# Substitutions in a minibinder against SarZ

The target is the HTH-type transcriptional regulator SarZ from Eubacteriales.

Target sequence: MDVNDVVQPSVLIKKLLEKKIAPIMKEYDLRIVELDILFFLSKDEHLDTAKEIMQKKHLSKAHISKSIDNLKKRNLIRISEDAQDHRILHIALDESAYKVVDKVMKVYTECLQTIHKGITEEEWETVHRVLHKMLQNIEEAI

Starting binder sequence: SRRALKIELTDLLRKAVSLAGKVKEHPRRSQRGEQVDYREFVNNLVALVETIEKVAAVIKKLQ

Co-folded model of the target and the binder:
Amino acid sequence: MDVNDVVQPSVLIKKLLEKKIAPIMKEYDLRIVELDILFFLSKDEHLDTAKEIMQKKHLSKAHISKSIDNLKKRNLIRISEDAQDHRILHIALDESAYKVVDKVMKVYTECLQTIHKGITEEEWETVHRVLHKMLQNIEEAI
Amino acid sequence: SRRALKIELTDLLRKAVSLAGKVKEHPRRSQRGEQVDYREFVNNLVALVETIEKVAAVIKKLQ
């Protein structure tokens, strides 16, 4: 008999997030990697080439190419060639992509409020302090 | 091995301390007017919880 009937808190939190994100992903026909690319582009205007995204997100060349094609097909990004090197592609968010990012950010905000309900700053400080003491004890015993 | 488990426990605790620091600092950053990245905050919180679960599991194996 499997005695792992108790569900871990981290699994429950992930399930809550996935449940709330899934309708948005279905509405826009998005994969999680494509959402990550949209978030990356929304936050860093200086890093906008496929090479830079691939490096920062640790994606294969094939995976980034497929994700960019899917995002372009859905009109969530616009692509332009570099003025000096036509092999370099610059990627910009379409206005409609900010709507998707905003919807997902609202889900994260709501999830955070749910998780933090009733947890004080003092309780978070205590968690940090206990973990630090445990680490100190082990390092001194080594 | 027991030595391997102690090394793993140390690594997990270093990760947990770092994540707990990030989680506790988020409200203070917001109060200072910094733009809040709620996706990052939730991800750090989930990672902290998961890391604490792993700490508990390793401690159990060391008993």
């Amino acid at each position: 008999m499997d005695v792992n009937d108790v569900v871990q808190p981290s699994v429950l939190i992930k399930k809550l997030l996935e449940k709330k994100i899934a309708p948005i992903m279905k509405e826009y026909d998005l994969r999680i990697v494509e959402l990550d690319i949209l978030f990356f582009l929304s936050k860093d205007e200086h890093l906008d080439t496929a090479k830079e995204i691939m490096q920062k997100k640790h994606l294969s060349k094939a995976h980034i190419s497929k994700s960019i094609d899917n995002l372009k097909k859905r009109n969530l990004i616009r692509i332009s060639e570099d003025a000096q090197d036509h092999r370099i592609l610059h990627i910009a968010l379409d206005e409609s992509a900010y709507k998707v990012v905003d919807k997902v950010m609202k889900v994260y905000t709501e999830c955070l409020q749910t998780i933090h309900k009733g947890i004080t700053e003092e309780e978070w400080e205590t968690v940090h302090r206990v973990l630090h003491k445990m680490l100190q004890n082990i390092e001194e015993a080594i | 091995s027991r030595r391997a488990l102690k090394i793993e426990l140390t690594d997990l605790l270093r990760k947990a301390v770092s994540l707990a620091g990030k989680v506790k600092e988020h409200p203070r950053r917001s109060q200072r007017g910094e733009q809040v990245d709620y996706r990052e905050f939730v991800n750090n919180l989930v990672a902290l919880v998961e890391t604490i679960e792993k700490v508990a599991a390793v401690i159990k194996k060391l008993q």

All structures and outcomes described here are computed predictions, and none has been confirmed by experiment.

(1) The binder substitutions L13M and E53N lower predicted affinity relative to the starting design. L13, on the binder's first helix, rests against target M134 and L135, while E53, on its second, hydrogen-bonds to target S10. The shorter asparagine may not reach S10, but the variant cannot be placed reliably on the target.

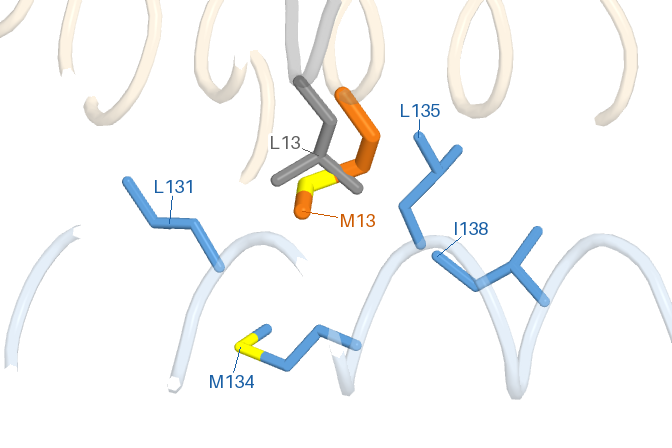
L13M beside target M134 and L135, with the old side chain in gray, the new one in orange and target residues in blue. These views use one predicted model apiece and draw its polar contacts as dashes; the text counts only contacts that most of the models share.

(2) The variant with V23L and N43Y ranks lower than the start. Binder V23 sits against target W124, and binder N43 only grazes target Y108. Both replacements add bulk and may crowd the interface, although the resulting pose is uncertain.

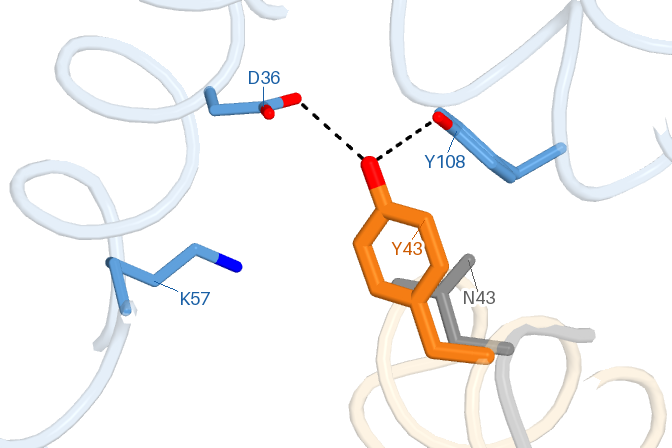
N43Y near target D36, K57 and Y108.

(3) With V17I and E50D, predicted affinity falls. Binder V17 nestles among target H128, L131 and H132, and binder E50 forms a salt bridge with target K14. No dependable pose emerges; isoleucine may be too large for its site, or aspartate too short for the bridge.

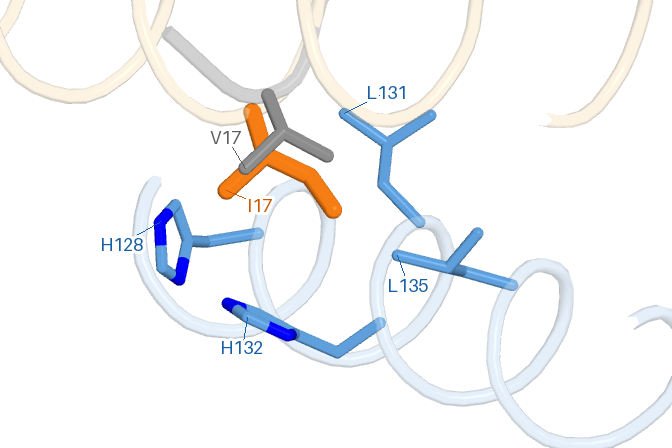
V17I among target H128, L131 and H132.

(4) Combining A20N and Y38M lowers the ranking. Binder A20 lies against target H128, and binder Y38 against target L112. The new contacts are unresolved, but a site that suits alanine may lack room for asparagine.

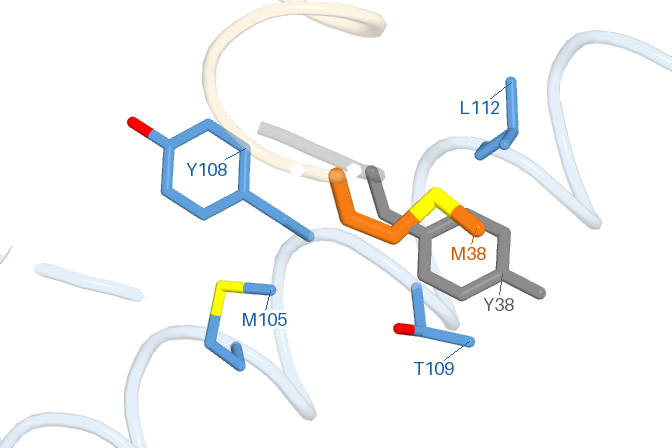
Y38M near target Y108, T109 and L112.

(5) R14D with V17Y reduces predicted affinity. Binder R14 originally pairs with target E139, which aspartate could repel, and tyrosine may overfill the valine's site beside target H128 and H132. The pose is too uncertain to distinguish these explanations.

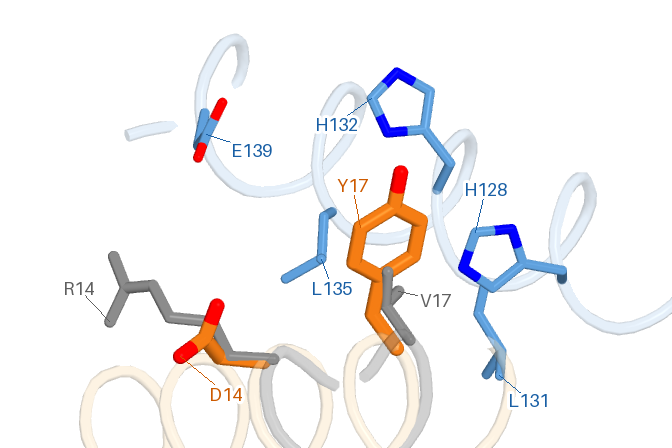
V17Y and R14D with target H128, H132, L135 and E139.

(6) The variant carrying A16V and D37N ranks far lower. In the start, binder A16 touches target L131 and binder D37 forms a salt bridge with target K43. Added bulk or lost charge could be responsible, though no reliable pose is available to check.

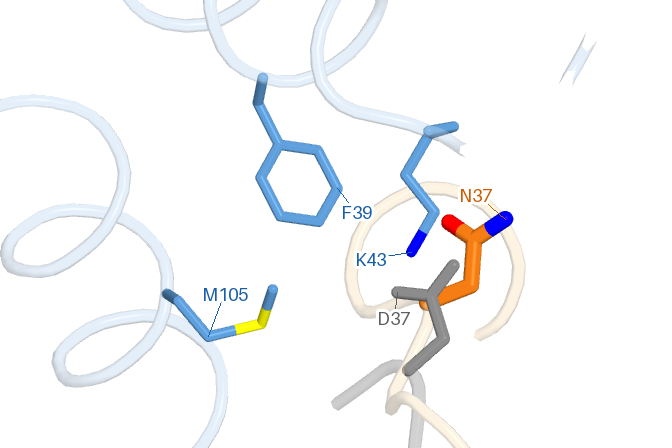
D37N near target F39 and K43.

(7) R14K leaves predicted affinity about the same and is not kept. Lysine preserves the contact with target L135 but loses the salt bridge to target E139, which suggests that this bridge contributes little.

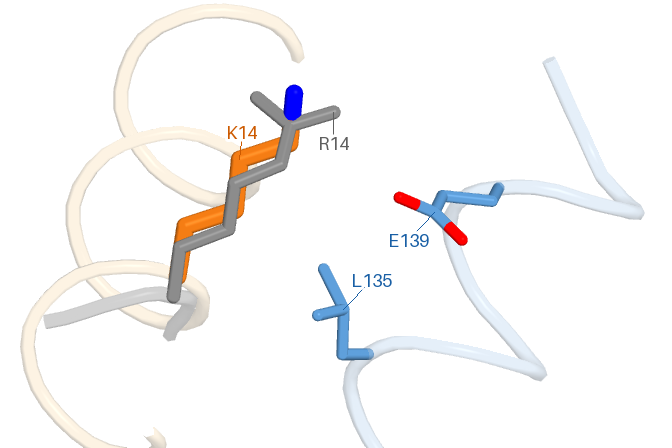
R14K beside target L135 and E139.

(8) With A20T and D37Q, predicted affinity falls sharply. Branched threonine may crowd target H128, and neutral glutamine cannot reproduce the salt bridge to target K43. Both ideas fit variants 4 and 6, but the placement is doubtful and neither substitution is tested alone.

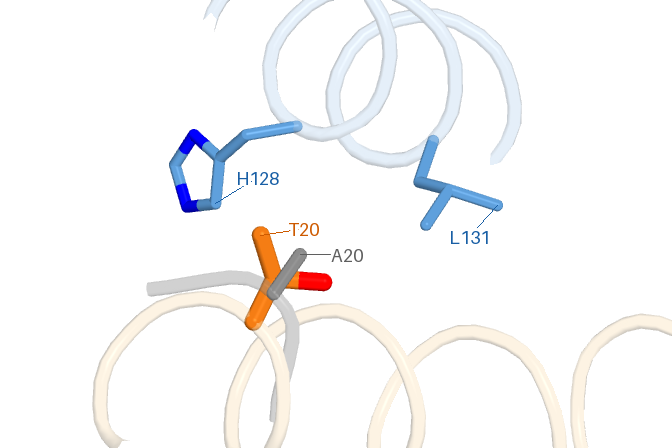
A20T beside target H128 and L131.

(9) The R28Y variant ranks about level with the start, which remains the best design so far. A salt bridge to target E121 gives way to a glancing contact, so this charge pair appears dispensable.

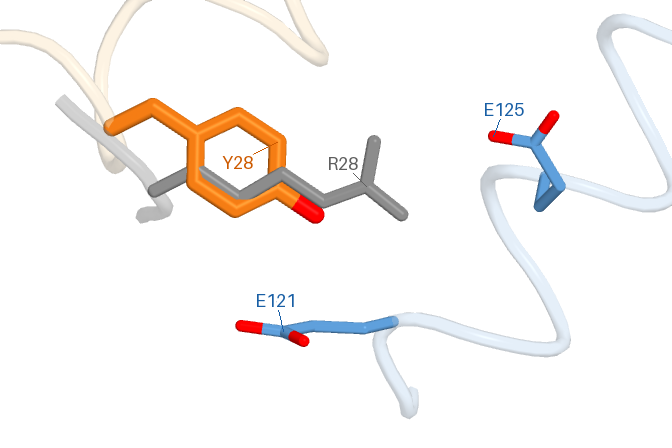
R28Y near target E121 and E125.

(10) R39F and E53S together lower predicted affinity. Binder R39 forms a salt bridge with target D36 and a hydrogen bond with target Y108, neither of which phenylalanine can supply. Serine may also fall short of target S10, although the variant's own contacts are uncertain.

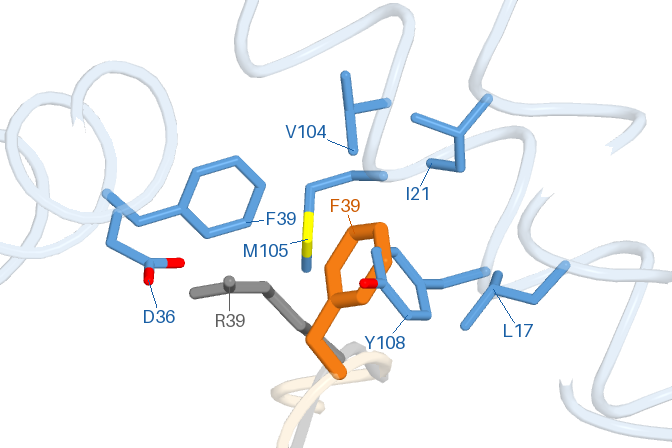
R39F laid onto the earlier design's pose, near target D36, F39 and Y108.

(11) T10R raises predicted affinity substantially, and this variant becomes the best design so far. Threonine only brushes target L135, I138 and I142, whereas arginine lies against target I138, E139 and I142. Its long chain probably covers the isoleucines while bringing positive charge near the glutamate. Binder K6 also gains contact with target I138 and I142, as does binder V17 with target L135.

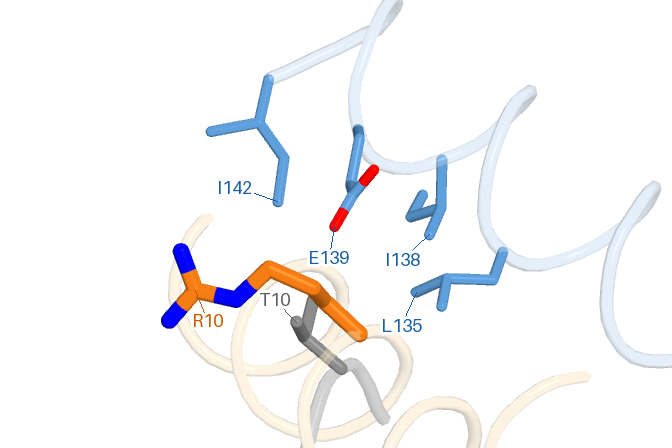
T10R with target I138, E139 and I142.

(12) Adding R28A and R39Q to the T10R design leaves its rank essentially unchanged, and neither is kept. Alanine gives up salt bridges to target E121 and E125. Glutamine stays against target F39 and Y108 and hydrogen-bonds to target D36, K43 and Y108. Those bonds, and the removal of a positive charge near target K57, may offset the lost bridge to target D36.

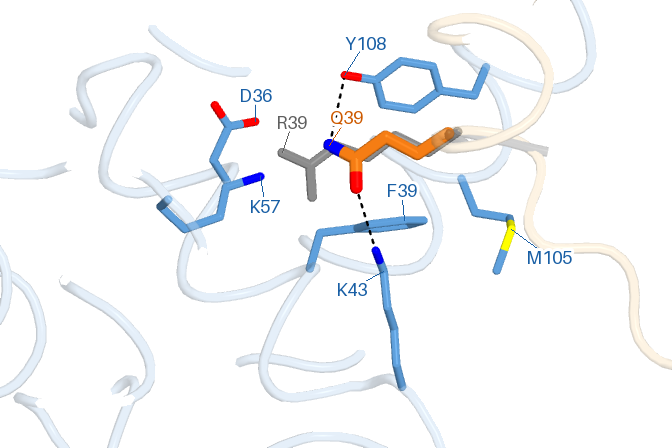
R39Q among target D36, K43, K57 and Y108.

(13) With L13D and A20T, the design ranks far lower and has no trustworthy pose. Aspartate would put a charge where leucine meets the nonpolar target M134 and L135, which is probably costly. A20T also appears in variant 8, however, and may share the blame.

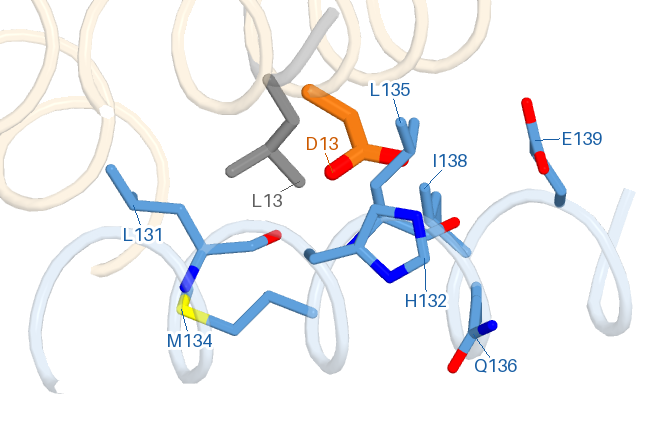
L13D laid onto the earlier design's pose, near target M134 and L135.

(14) P27F and Y38D raise predicted affinity, and both join T10R in the best design so far. Proline has no stable target contact, whereas phenylalanine reaches target H116, T120, E121 and W124. Aspartate keeps the tyrosine's contact with target L112 and adds a hydrogen bond to target T109. Binder R28 loses its salt bridges as binder R32 pairs with target E121. The gain may come from the aromatic packing, the new polar contacts or both.

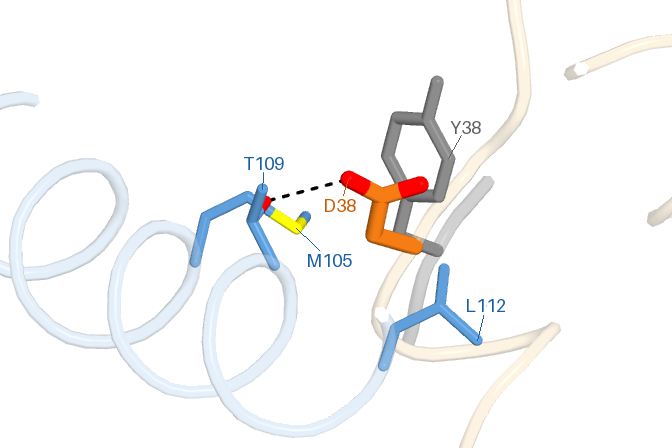
Y38D beside target T109 and L112.

(15) K60W has little effect on predicted affinity and is not retained. Lysine skims target M1, D2 and V3, and tryptophan skims only M1, so the ring seems to find little surface to cover. Contacts gained elsewhere, including a hydrogen bond from binder K24 to target H128, bring no evident benefit.

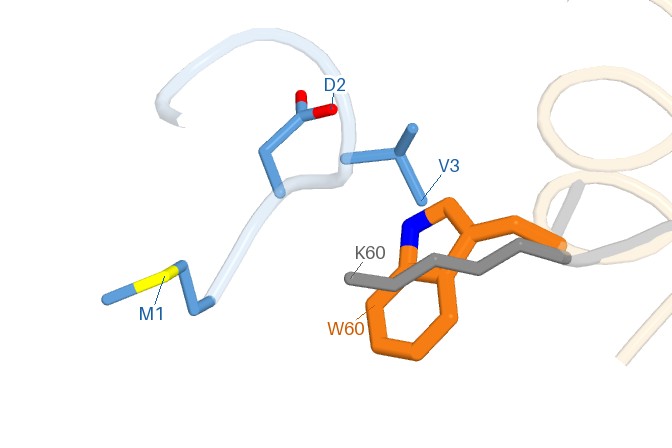
K60W near target M1, D2 and V3.

(16) The variant with F41G and V42F ranks higher, and both substitutions are carried forward. At binder position 42, phenylalanine keeps the valine's contacts with target L17, Y108 and L112 and extends to target I13, C111 and I115. Glycine gives up most of the packing on target L112 and H116, and binder D37 loses its bridge to target K43. Fuller occupation of the hydrophobic pocket plausibly outweighs these losses, though the two substitutions are not tested separately.

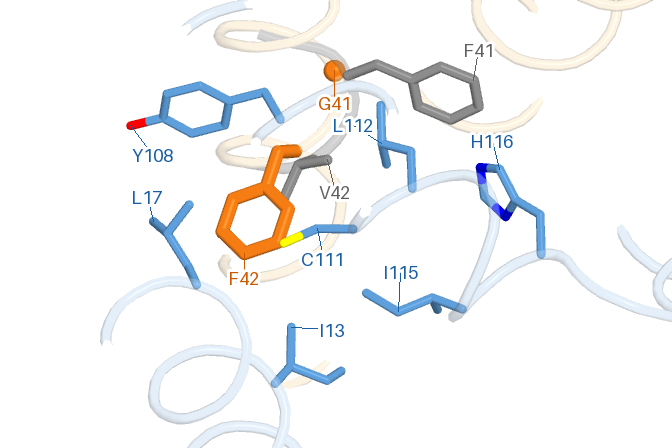
V42F and F41G with target I13, L17, Y108, L112, I115 and H116.

(17) With F27H, predicted affinity holds roughly steady, so phenylalanine stays. Histidine meets the same target residues and adds a hydrogen bond to the backbone of target I119. A flat ring of either kind appears to suit this site.

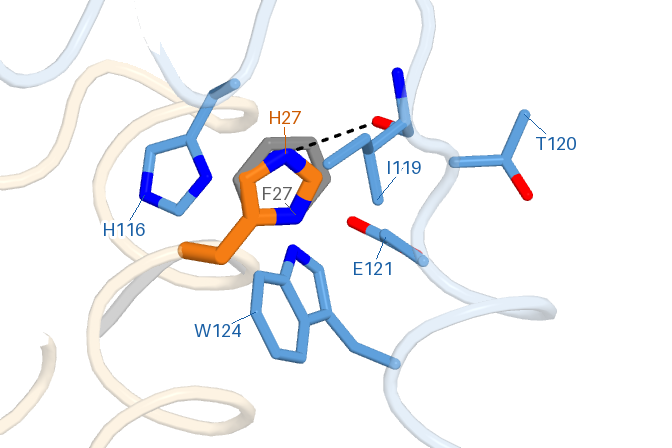
F27H among target H116, I119, E121 and W124.

(18) K6L and Q31R leave the ranking about the same and are not adopted. Leucine keeps the lysine's contact with target I142, while target I138 loses binder residues 6 and 10 and gains binder L13. Binder position 31, previously without a stable contact, only brushes target I119 and E121. Contacts seem to be redistributed without net gain.

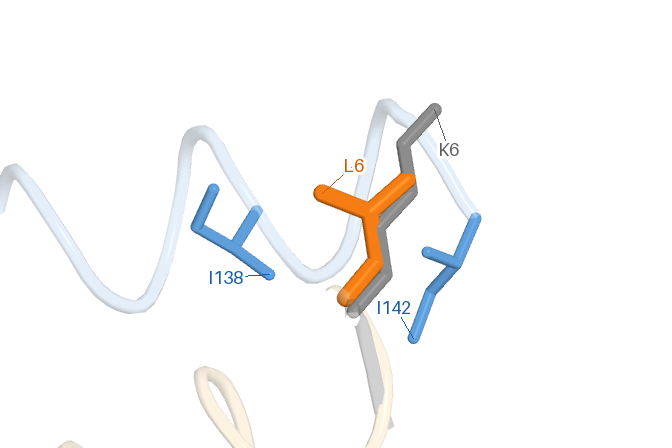
K6L beside target I138 and I142.

The best design overall is variant 16, which carries T10R, P27F, Y38D, F41G and V42F. It ranks far higher than the start, and its interface is predicted with confidence.

Final binder sequence: SRRALKIELRDLLRKAVSLAGKVKEHFRRSQRGEQVDDREGFNNLVALVETIEKVAAVIKKLQ

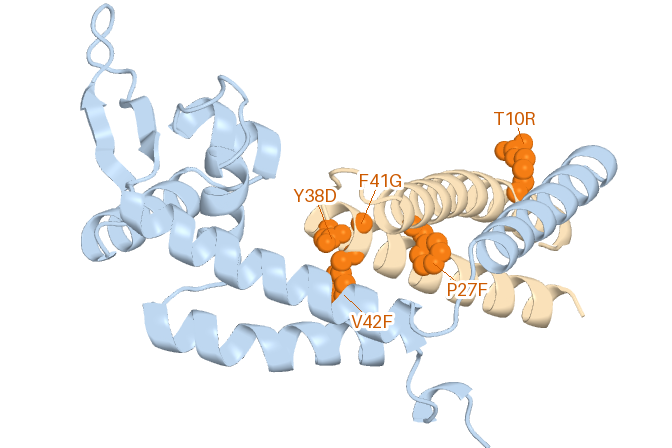
The final complex, with the target in pale blue, the binder in pale orange and side chains that differ from the start as orange spheres.

The predictions favor a binder whose two helices cover the target's nonpolar surfaces with side chains sized to each site. On the first helix, the clearest preference is arginine at position 10, against target I138, E139 and I142. The favored design also has leucine at 13, small residues at 16, 17 and 20, and a ring at 27 beside target W124. On the second helix, paired substitutions support phenylalanine at 42, with glycine at 41, for the pocket around target L17 and L112, and aspartate at 38 beside target T109. Arginine or glutamine serves at binder position 39, and glutamates at 50 and 53 meet target K14 and S10.

Salt bridges from binder positions 14 and 28 appear optional. The changes to avoid, all inferred from paired substitutions, are added bulk at binder positions 16, 17 and 20, negative charge at 13 or 14, loss of hydrogen bonding at 39, and shorter side chains at 50 and 53. Neutralizing binder D37 also accompanies large predicted losses, although the final design does without its salt bridge.